# Fitting a nanobody to the β-strands of GrlR

The surface this nanobody covers is mostly β-strand, with a little loop alongside, and it mixes charged and polar side chains with a few hydrophobic ones. It belongs to GrlR, a T3SS negative regulator from an unclassified Nitrospira.

Target sequence: MKIDGLWTIEFISTLHLVGSGVVVLNDKRLLGGDEGYYYSGHYDTENGQFSGTIDVTRYNLKSLSVLGDIGQYTLKLEGQVQDYQIEGTAWMESNPNRQLRIVGTKKAEL

Starting nanobody: QVQLVESGGGLVQPGRSLRLSCAASGYTFIRFYAAWYRQAPGKQRELVASIWGRGVTEYADSVKGRFTISRDNGKNTVYLQMNSLKPEDTAVYYCNVGFNQYWGQGTQVTVSS

Computed backbone of the complex, before any changes:
């Protein structure tokens, strides 16, 4: 199953902070960002499931992550795609109790 | 079509237990997040318990130590074990998934002597 495309995402952390962003998924590469952070990583897919590792880096010094006041961190993620929706969980590699609920919607094909 | 069906509610005496179930169909993502809320007459809906994708659980202070959320991903079902029930636990209980997008119809729990 092909999940390449432009996606909007919404997320809520275990700190109960809400955020949203945009990502492009293309040939196992994930690139994107939000108002404070940019994302760069990789993913794999199998049978509608996906997993990946994403580096998240602050570019707006006035912003805080929904995972806390951290300038750079690595997320592991797992998810499932159904139709034009994705839902998943991400967690900080360095602190697995810091997690995100993520939902996404595909907005465009590449 | 997404459908959430709660069951297991009823009338019980204080100090007794109930186990609520929420079976999902048309929605396969309960393994990433599921929650139980409750609403008593004249009150706002409140979070009771939640379970996150990596197993983190959260509970309202009023139910800690008495209630346990769990799920069975193979059955696409989330549970709420409610022990040591009190009259204050009387409410309609709802399961919730999908960033508050999907709600069940609710199951009534009444605790009275």
């Amino acid at each position: 199953m092909k999940i390449d495309g432009l996606w909007t995402i919404e997320f809520i952390s275990t700190l109960h902070l809400v955020g949203s962003g945009v990502v492009v998924l293309n040939d196992k590469r994930l690139l994107g960002g939000d108002e404070g952070y940019y994302y760069s990583g990789h993913y794999d897919t199998e049978n509608g499931q996906f997993s990946g590792t994403i580096d998240v880096t602050r570019y707006n010094l006035k912003s805080l992550s929904v995972l806390g006041d951290i300038g750079q961190y690595t997320l592991k993620l797992e998810g499932q795609v159904q139709d034009y929706q994705i839902e998943g969980t991400a967690w900080m590699e360095s602190n697995p109790n810091r997690q995100l609920r993520i939902v996404g919607t595909k907005k465009a094909e590449l | 079509q997404v459908q959430l069906v709660e069951s297991g509610g009823g009338l019980v005496q204080p100090g007794r237990s109930l186990r609520l179930s929420c079976a999902a169909s048309g929605y396969t993502f309960i393994r990433f997040y599921a929650a139980w809320y409750r609403q008593a007459p004249g009150k706002q809906r409140e979070l009771v318990a939640s379970i996150w994708g990596r197993g983190v659980t959260e509970y309202a202070d009023s139910v800690k130590g008495r209630f346990t959320i769990s799920r069975d991903n193979g059955k696409n079902t989330v549970y709420l074990q409610m022990n040591s029930l009190k009259p204050e636990d009387t409410a309609v209980y709802y399961c919730n998934v999908g960033f508050n997008q999907y709600w069940g119809q609710g199951t009534q729990v009444t605790v009275s002597s």

The structures, like the effects of each mutation, are inferred by computation rather than measured. Each candidate is built on and compared with the best design so far, called the reference. Numbering is sequential along each chain, and mutations are always in the binder.

## Where CDR1 and CDR2 meet the strands

Q: Binder R31 hydrogen-bonds to target Q49 and Q80, while binder G53 grazes target T89 and Q99. What does R31Y/G53S do?

A: It comes out behind in the prediction, with no reliable placement on the target. Tyrosine may lack arginine's flexible reach, or serine may crowd a tight spot.

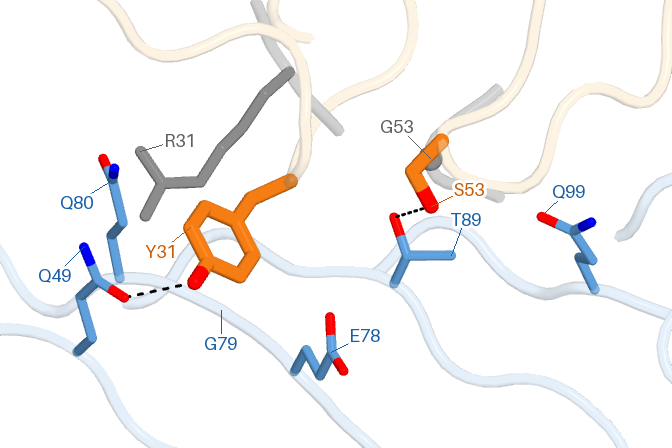
R31Y/G53S, with old side chains in gray, new ones in orange, and target residues including Q49, Q80, T89 and Q99 in blue. Only one of the repeated predictions is pictured each time, with dashes for its possible hydrogen bonds; the text counts only contacts that most of the models share.

Q: Binder R54 forms a salt bridge with target E78, lies against T89, W91 and Q99, and makes a backbone hydrogen bond to Q99. How does changing it and its neighbor, G53H/R54E, fare?

A: The modelled interaction gets weaker, and the pose is uncertain. Glutamate could repel target E78, and histidine needs much more room than glycine.

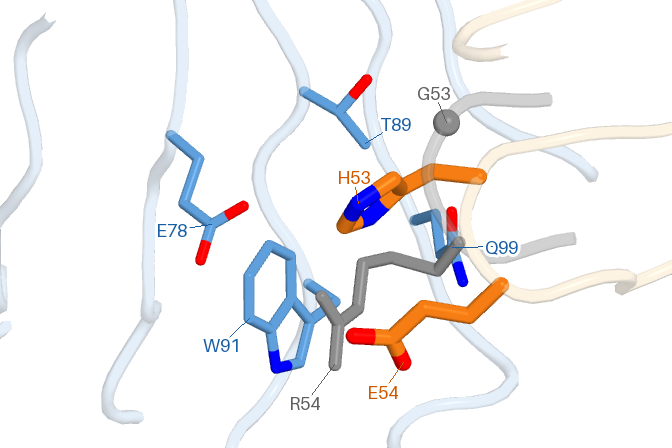
G53H/R54E with target E78, T89, W91 and Q99.

Q: Binder V56 rests on target N97 and Q99, and binder N100, in CDR3, brushes target R101. What about V56E/N100E?

A: This is a poorer predicted binder whose contacts cannot be trusted. Any attraction to target R101 may be outweighed by losing valine's packing.

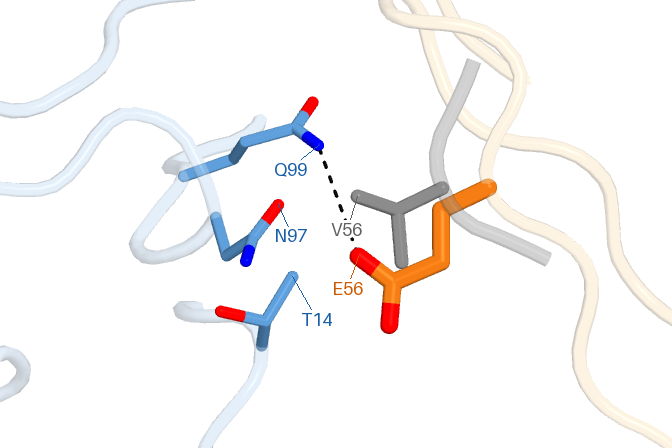
V56E with target T14, N97 and Q99.

## The aromatic contacts

Q: Binder F32 covers target G79, Q80, E87, G88 and T89, where the glycines leave room to approach the backbone. Does F32H suit this patch?

A: The candidate falls behind in the prediction and has no dependable pose. Histidine's polar ring needs well-aligned hydrogen-bond partners, which it may not reach in this loop setting.

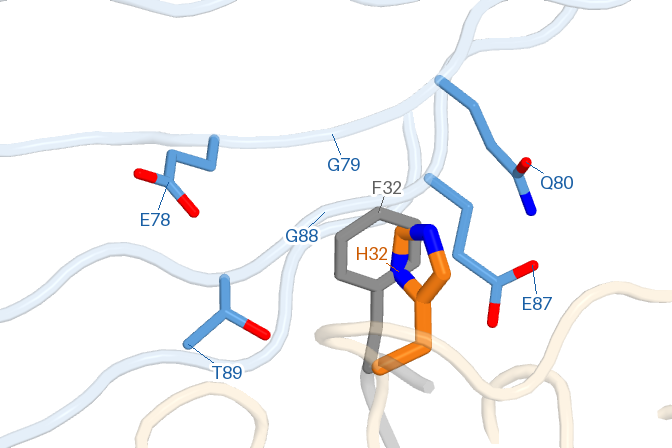
F32H with target G79, Q80, E87, G88 and T89.

Q: Binder W52 spans target I12, S13, T14, Q99 and R101, and binder F99 meets target E10, F11, I12, R101 and V103. What follows from W52Q/F99V?

A: A weaker modelled interaction, with no clear placement. Shrinking both residues probably leaves the hydrophobic patch around target I12 less well covered.

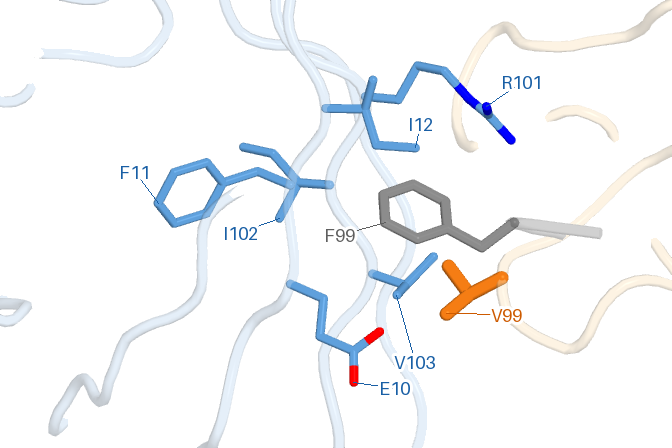
F99V, overlaid on the reference pose, with target I12, R101 and V103.

Q: F32Y/R54I changes the ring over target G88 and the arginine paired with target E78. How does it compare?

A: It is a poorer predicted binder, and its geometry is unresolved. Isoleucine cannot form the salt bridge, though tyrosine's added hydroxyl could also contribute.

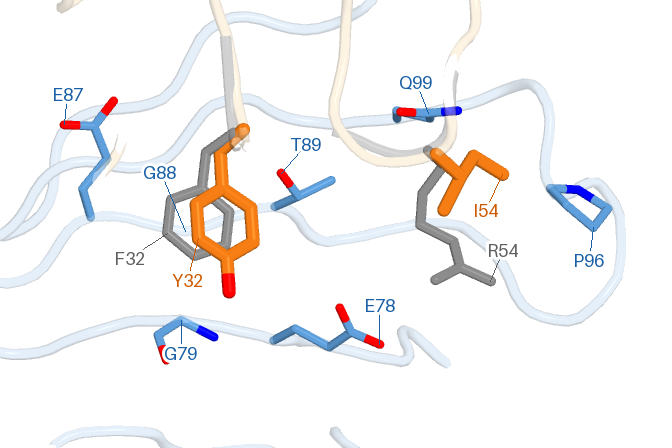
F32Y/R54I, overlaid on the reference pose, with target E78, G88, T89 and Q99.

## The rim and the approach to target R101

Q: Binder R54 and V56 both lean on target Q99. What happens when R54G/V56I removes one side chain and enlarges the other?

A: The prediction puts it behind, without settling on a pose. An extra carbon at position 56 seems unlikely to replace arginine's charge and long packing surface.

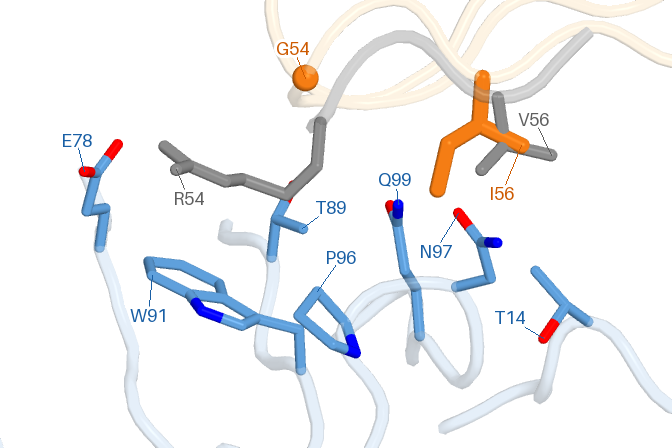
R54G/V56I, overlaid on the reference pose, with target E78, W91, N97 and Q99.

Q: Binder Y27 hydrogen-bonds to target E87, and binder E58 to target H16. Where does Y27V/E58D land?

A: Behind the reference in the prediction, with uncertain contacts. Valine has no hydroxyl to offer, and the shorter aspartate may not reach its partner.

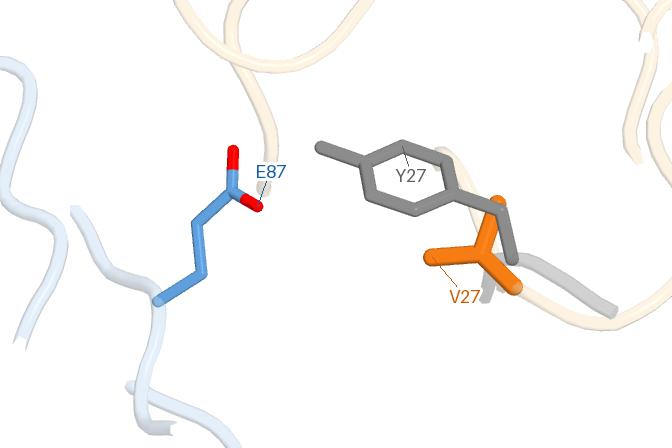
Y27V, overlaid on the reference pose, with target E87.

Q: Binder Y33 lies against target R101, while binder R54 pairs with target E78. What is the effect of Y33I/R54Q?

A: The modelled interaction weakens and no reliable pose emerges. The candidate gives up both a flat ring and a positive charge, and either loss could matter.

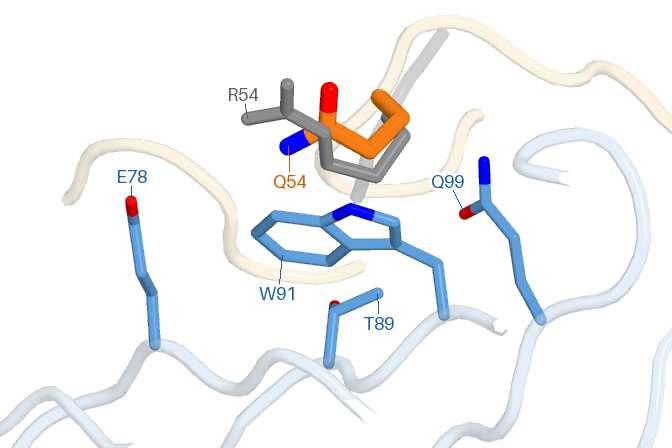
R54Q with target E78, T89, W91 and Q99.

Q: Binder F29 touches target Q80, Q82 and E87. What if F29Y/Y33Q adds a hydroxyl there and replaces the ring beside target R101?

A: The result is a poorer predicted binder of uncertain orientation. Aromatic faces pair well with arginine, so glutamine may be a weak substitute, but its effect cannot be separated from that of F29Y.

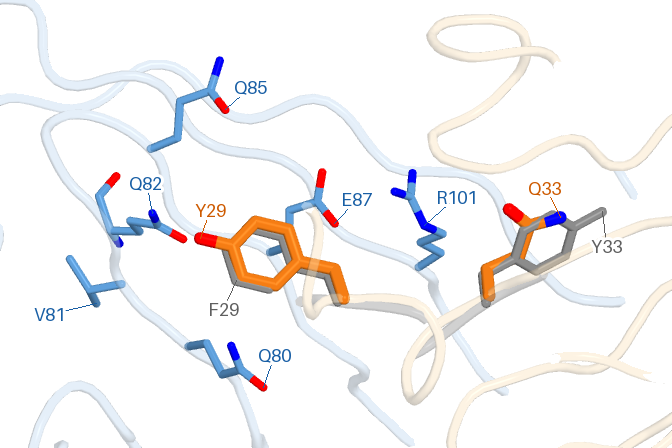
F29Y/Y33Q with target Q80, Q82, E87 and R101.

Q: Y33F/R54T keeps a ring for target R101 and shortens the side chain that reaches target E78 and W91. How does that go?

A: It trails in the prediction, with no trustworthy contacts. Threonine cannot match arginine's reach or charge, and the missing tyrosine hydroxyl may count too.

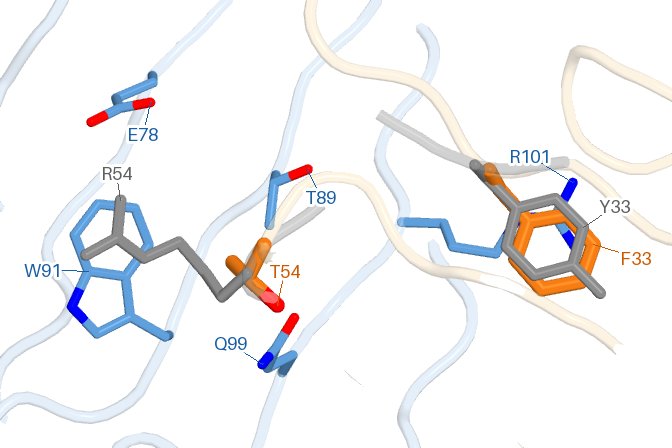
Y33F/R54T, overlaid on the reference pose, with target E78, W91 and R101.

Q: What about Y33P/E58S, which alters the binder's partners for target R101 and H16?

A: The modelled interaction gets weaker, and placement is doubtful. Proline removes a backbone hydrogen-bond donor and may distort CDR1, while serine may fall short of target H16.

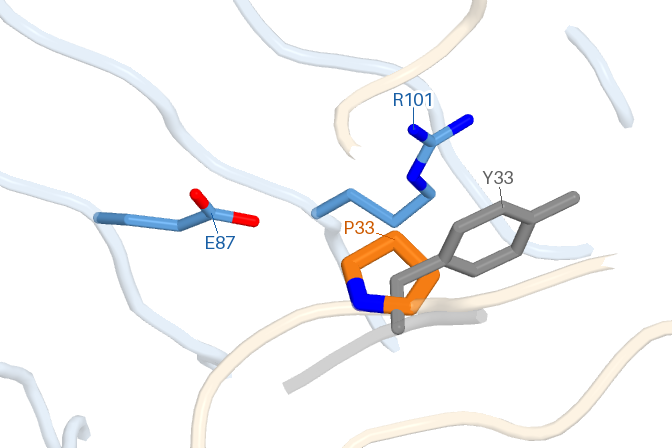
Y33P, overlaid on the reference pose, with target E87 and R101.

## The hydrophobic patch and its polar neighbors

Q: Binder W52 and F99 both contact target I12 and R101. Does W52L/F99L, which keeps both hydrophobic, help or hurt?

A: It comes out behind in the prediction and lacks a firm pose. Hydrophobicity alone seems insufficient, and the pair may need at least one broad ring.

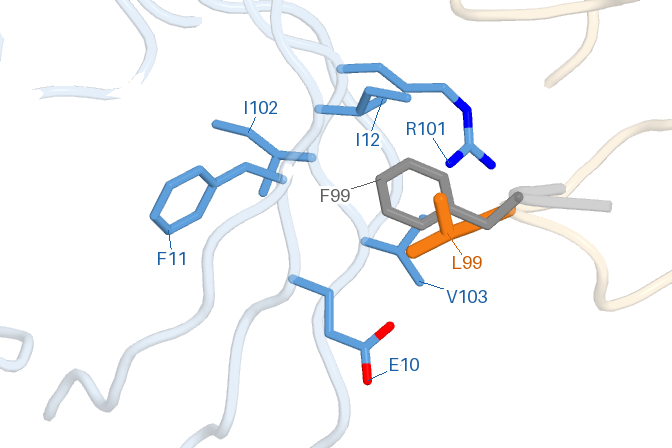
F99L with target E10, I12, R101 and V103.

Q: Binder R31 bonds to target Q49 and Q80, and binder R54 to target E78. What does R31Y/R54Y bring?

A: A poorer predicted binder, with unclear contacts. Tyrosine supplies bulk but probably cannot reproduce the arginines' polar interactions. The starting design is still the reference.

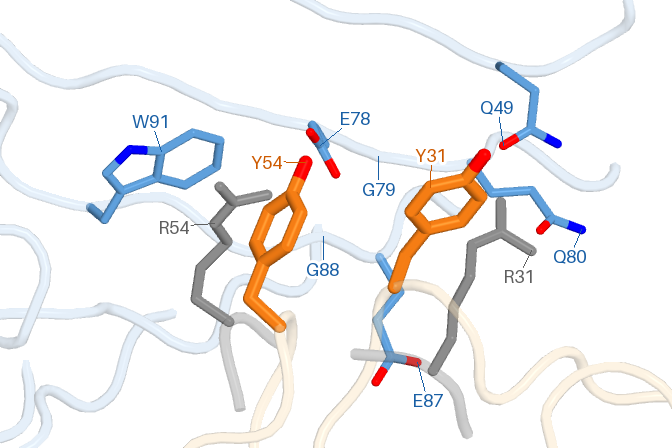
R31Y/R54Y, overlaid on the reference pose, with target Q49, E78, Q80 and W91.

## CDR1 and CDR3 along the strands

Q: F32M swaps the rigid ring over target G79, Q80 and E87 through T89 for a flexible chain. How does it fare?

A: The modelled interaction gets stronger, and this candidate becomes the reference. M32 covers a smaller area, target E87 and G88. Binder G26 and T28 gain backbone hydrogen bonds to target Q82 and Q80 respectively, binder R31 now rests against target E78, and binder F29 loses its packing. Methionine's flexibility may let CDR1 settle differently against the strands.

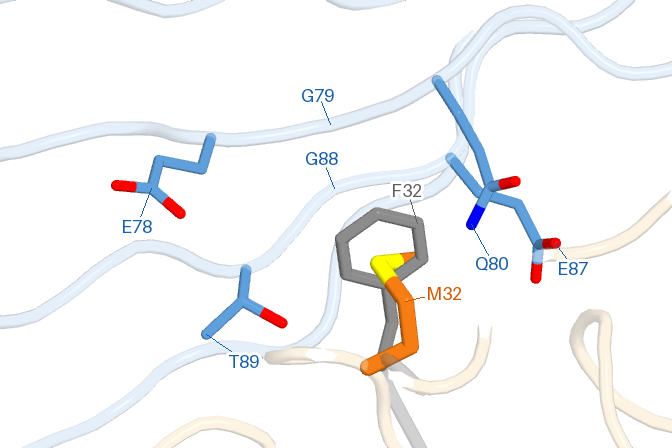
F32M with target G79, Q80, E87, G88 and T89.

Q: Binder Y27 now touches target Q82 and hydrogen-bonds to E87, while binder Y33 still meets target R101. What does Y27S/Y33A do?

A: It falls far behind in the prediction, with no credible pose. The small replacements probably reach neither site, although the loss cannot be divided between them.

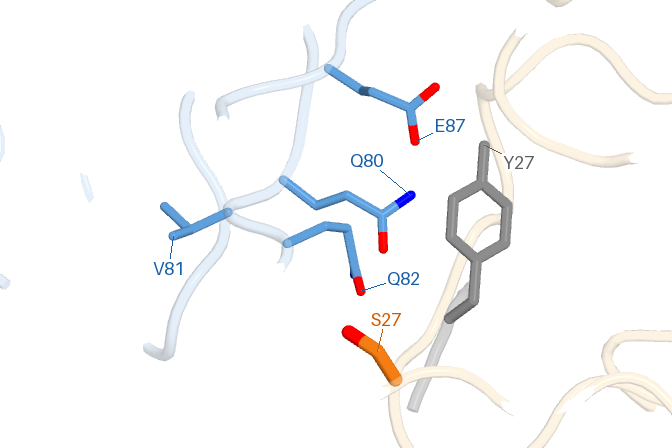
Y27S, overlaid on the reference pose, with target Q80, Q82 and E87.

Q: Binder T28 makes a backbone hydrogen bond to target Q80, and binder F99 now sits on target I12, R101, I102 and V103. How does T28S/F99L compare?

A: It is a better predicted binder, so both mutations join F32M in the reference. S28 keeps the backbone bond, and L99 fits against target E10, I12, R101 and V103. Binder Y33 gains a hydrogen bond to target R101, while binder V2 and W52 pick up contacts with target Q82 and L100 respectively.

Neither mutation is tested alone. Still, leucine evidently can serve at position 99, which points to W52L as the likelier problem in W52L/F99L.

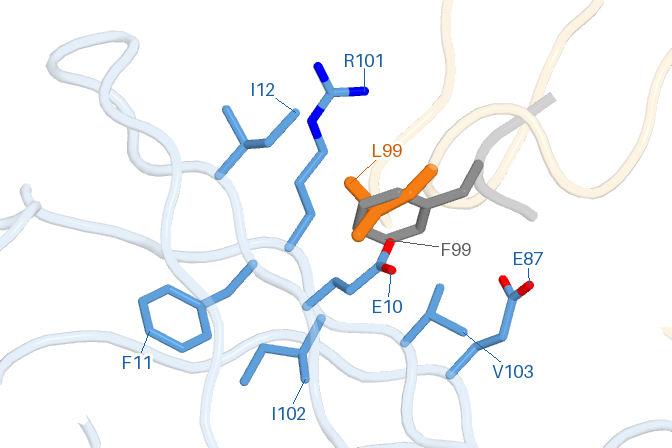
F99L with target E10, I12, R101, I102 and V103.

Q: Binder M32 lies on target E87 and G88. What does M32H do in this updated setting?

A: The modelled interaction becomes far weaker, and the pose is unreliable. As with F32H, the surrounding loop may keep histidine from satisfying its polar groups. The reference keeps methionine.

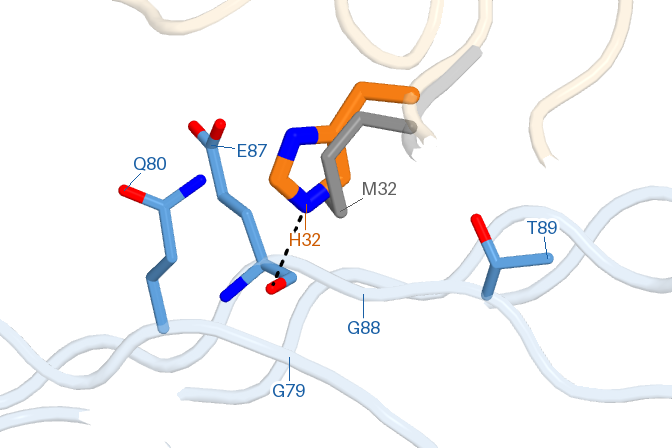
M32H with target Q80, E87, G88 and T89.

Q: Binder F29 has no consistent target contact in the reference. What if F29G/M32H removes that ring while replacing the methionine on target E87 and G88?

A: This candidate comes out far ahead in the prediction and becomes the reference. H32 keeps the packing, hydrogen-bonds to target Q80 and T89, and also bonds to the backbone of target E87 and T89. Binder G29 only skims target E87. Binder R54 regains its salt bridge to target E78 and its contact with T89, and binder V56 returns to target Q99. In exchange, binder V2 and G26 let go of target Q82, and binder Y27 of target Q80.

F29G is all that separates this candidate from the previous one, so it makes the difference when histidine is present. Less bulk or more backbone freedom probably lets H32 align with its partners. F29G without histidine remains untested.

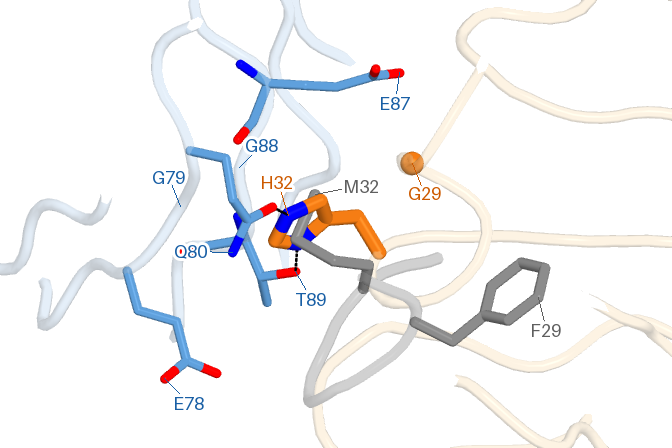
F29G/M32H with target E78, Q80, E87, G88 and T89.

## The whole interface

The best design carries T28S/F29G/F32H/F99L. It is a far better predicted binder than the start, and its interface is modelled with confidence.

Final nanobody: QVQLVESGGGLVQPGRSLRLSCAASGYSGIRHYAAWYRQAPGKQRELVASIWGRGVTEYADSVKGRFTISRDNGKNTVYLQMNSLKPEDTAVYYCNVGLNQYWGQGTQVTVSS

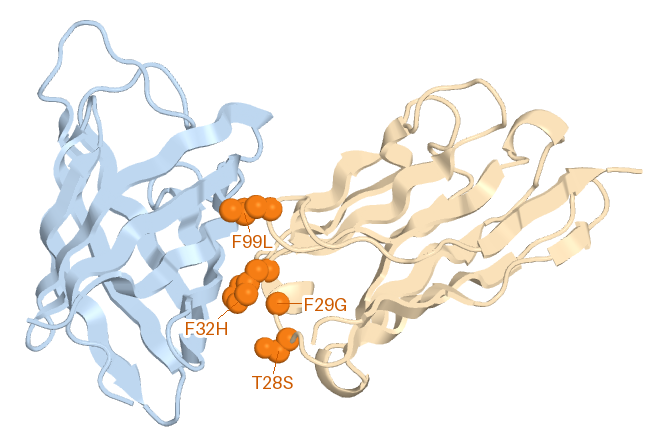
The final complex, with the target in pale blue, the binder in pale orange, and side chains that differ from the start as orange spheres.

In CDR1, the predictions favor histidine at position 32 for hydrogen bonding to the target's strands, provided it comes with glycine at 29. With phenylalanine at 29, methionine is favored and histidine is best avoided. The modelled interface also keeps tyrosines at 27 and 33, offering a ring and a hydrogen bond to target E87 and R101 respectively.

In CDR2, they favor a broad aromatic at 52 over target I12 and a long, positive side chain at 54 for target E78 and W91. Binder V56 adds compact packing, and binder E58 reaches target H16. In CDR3, a hydrophobic leucine suffices at 99, while binder G98 and N100 hydrogen-bond to target R101.

Every candidate that replaces binder Y27, Y33, W52, R54, V56 or E58 falls behind in the prediction, though always alongside a second mutation, so their individual importance is inferred. The predictions favor keeping those contacts and choosing position 32 together with its loop neighbors, even ones that hardly touch the target.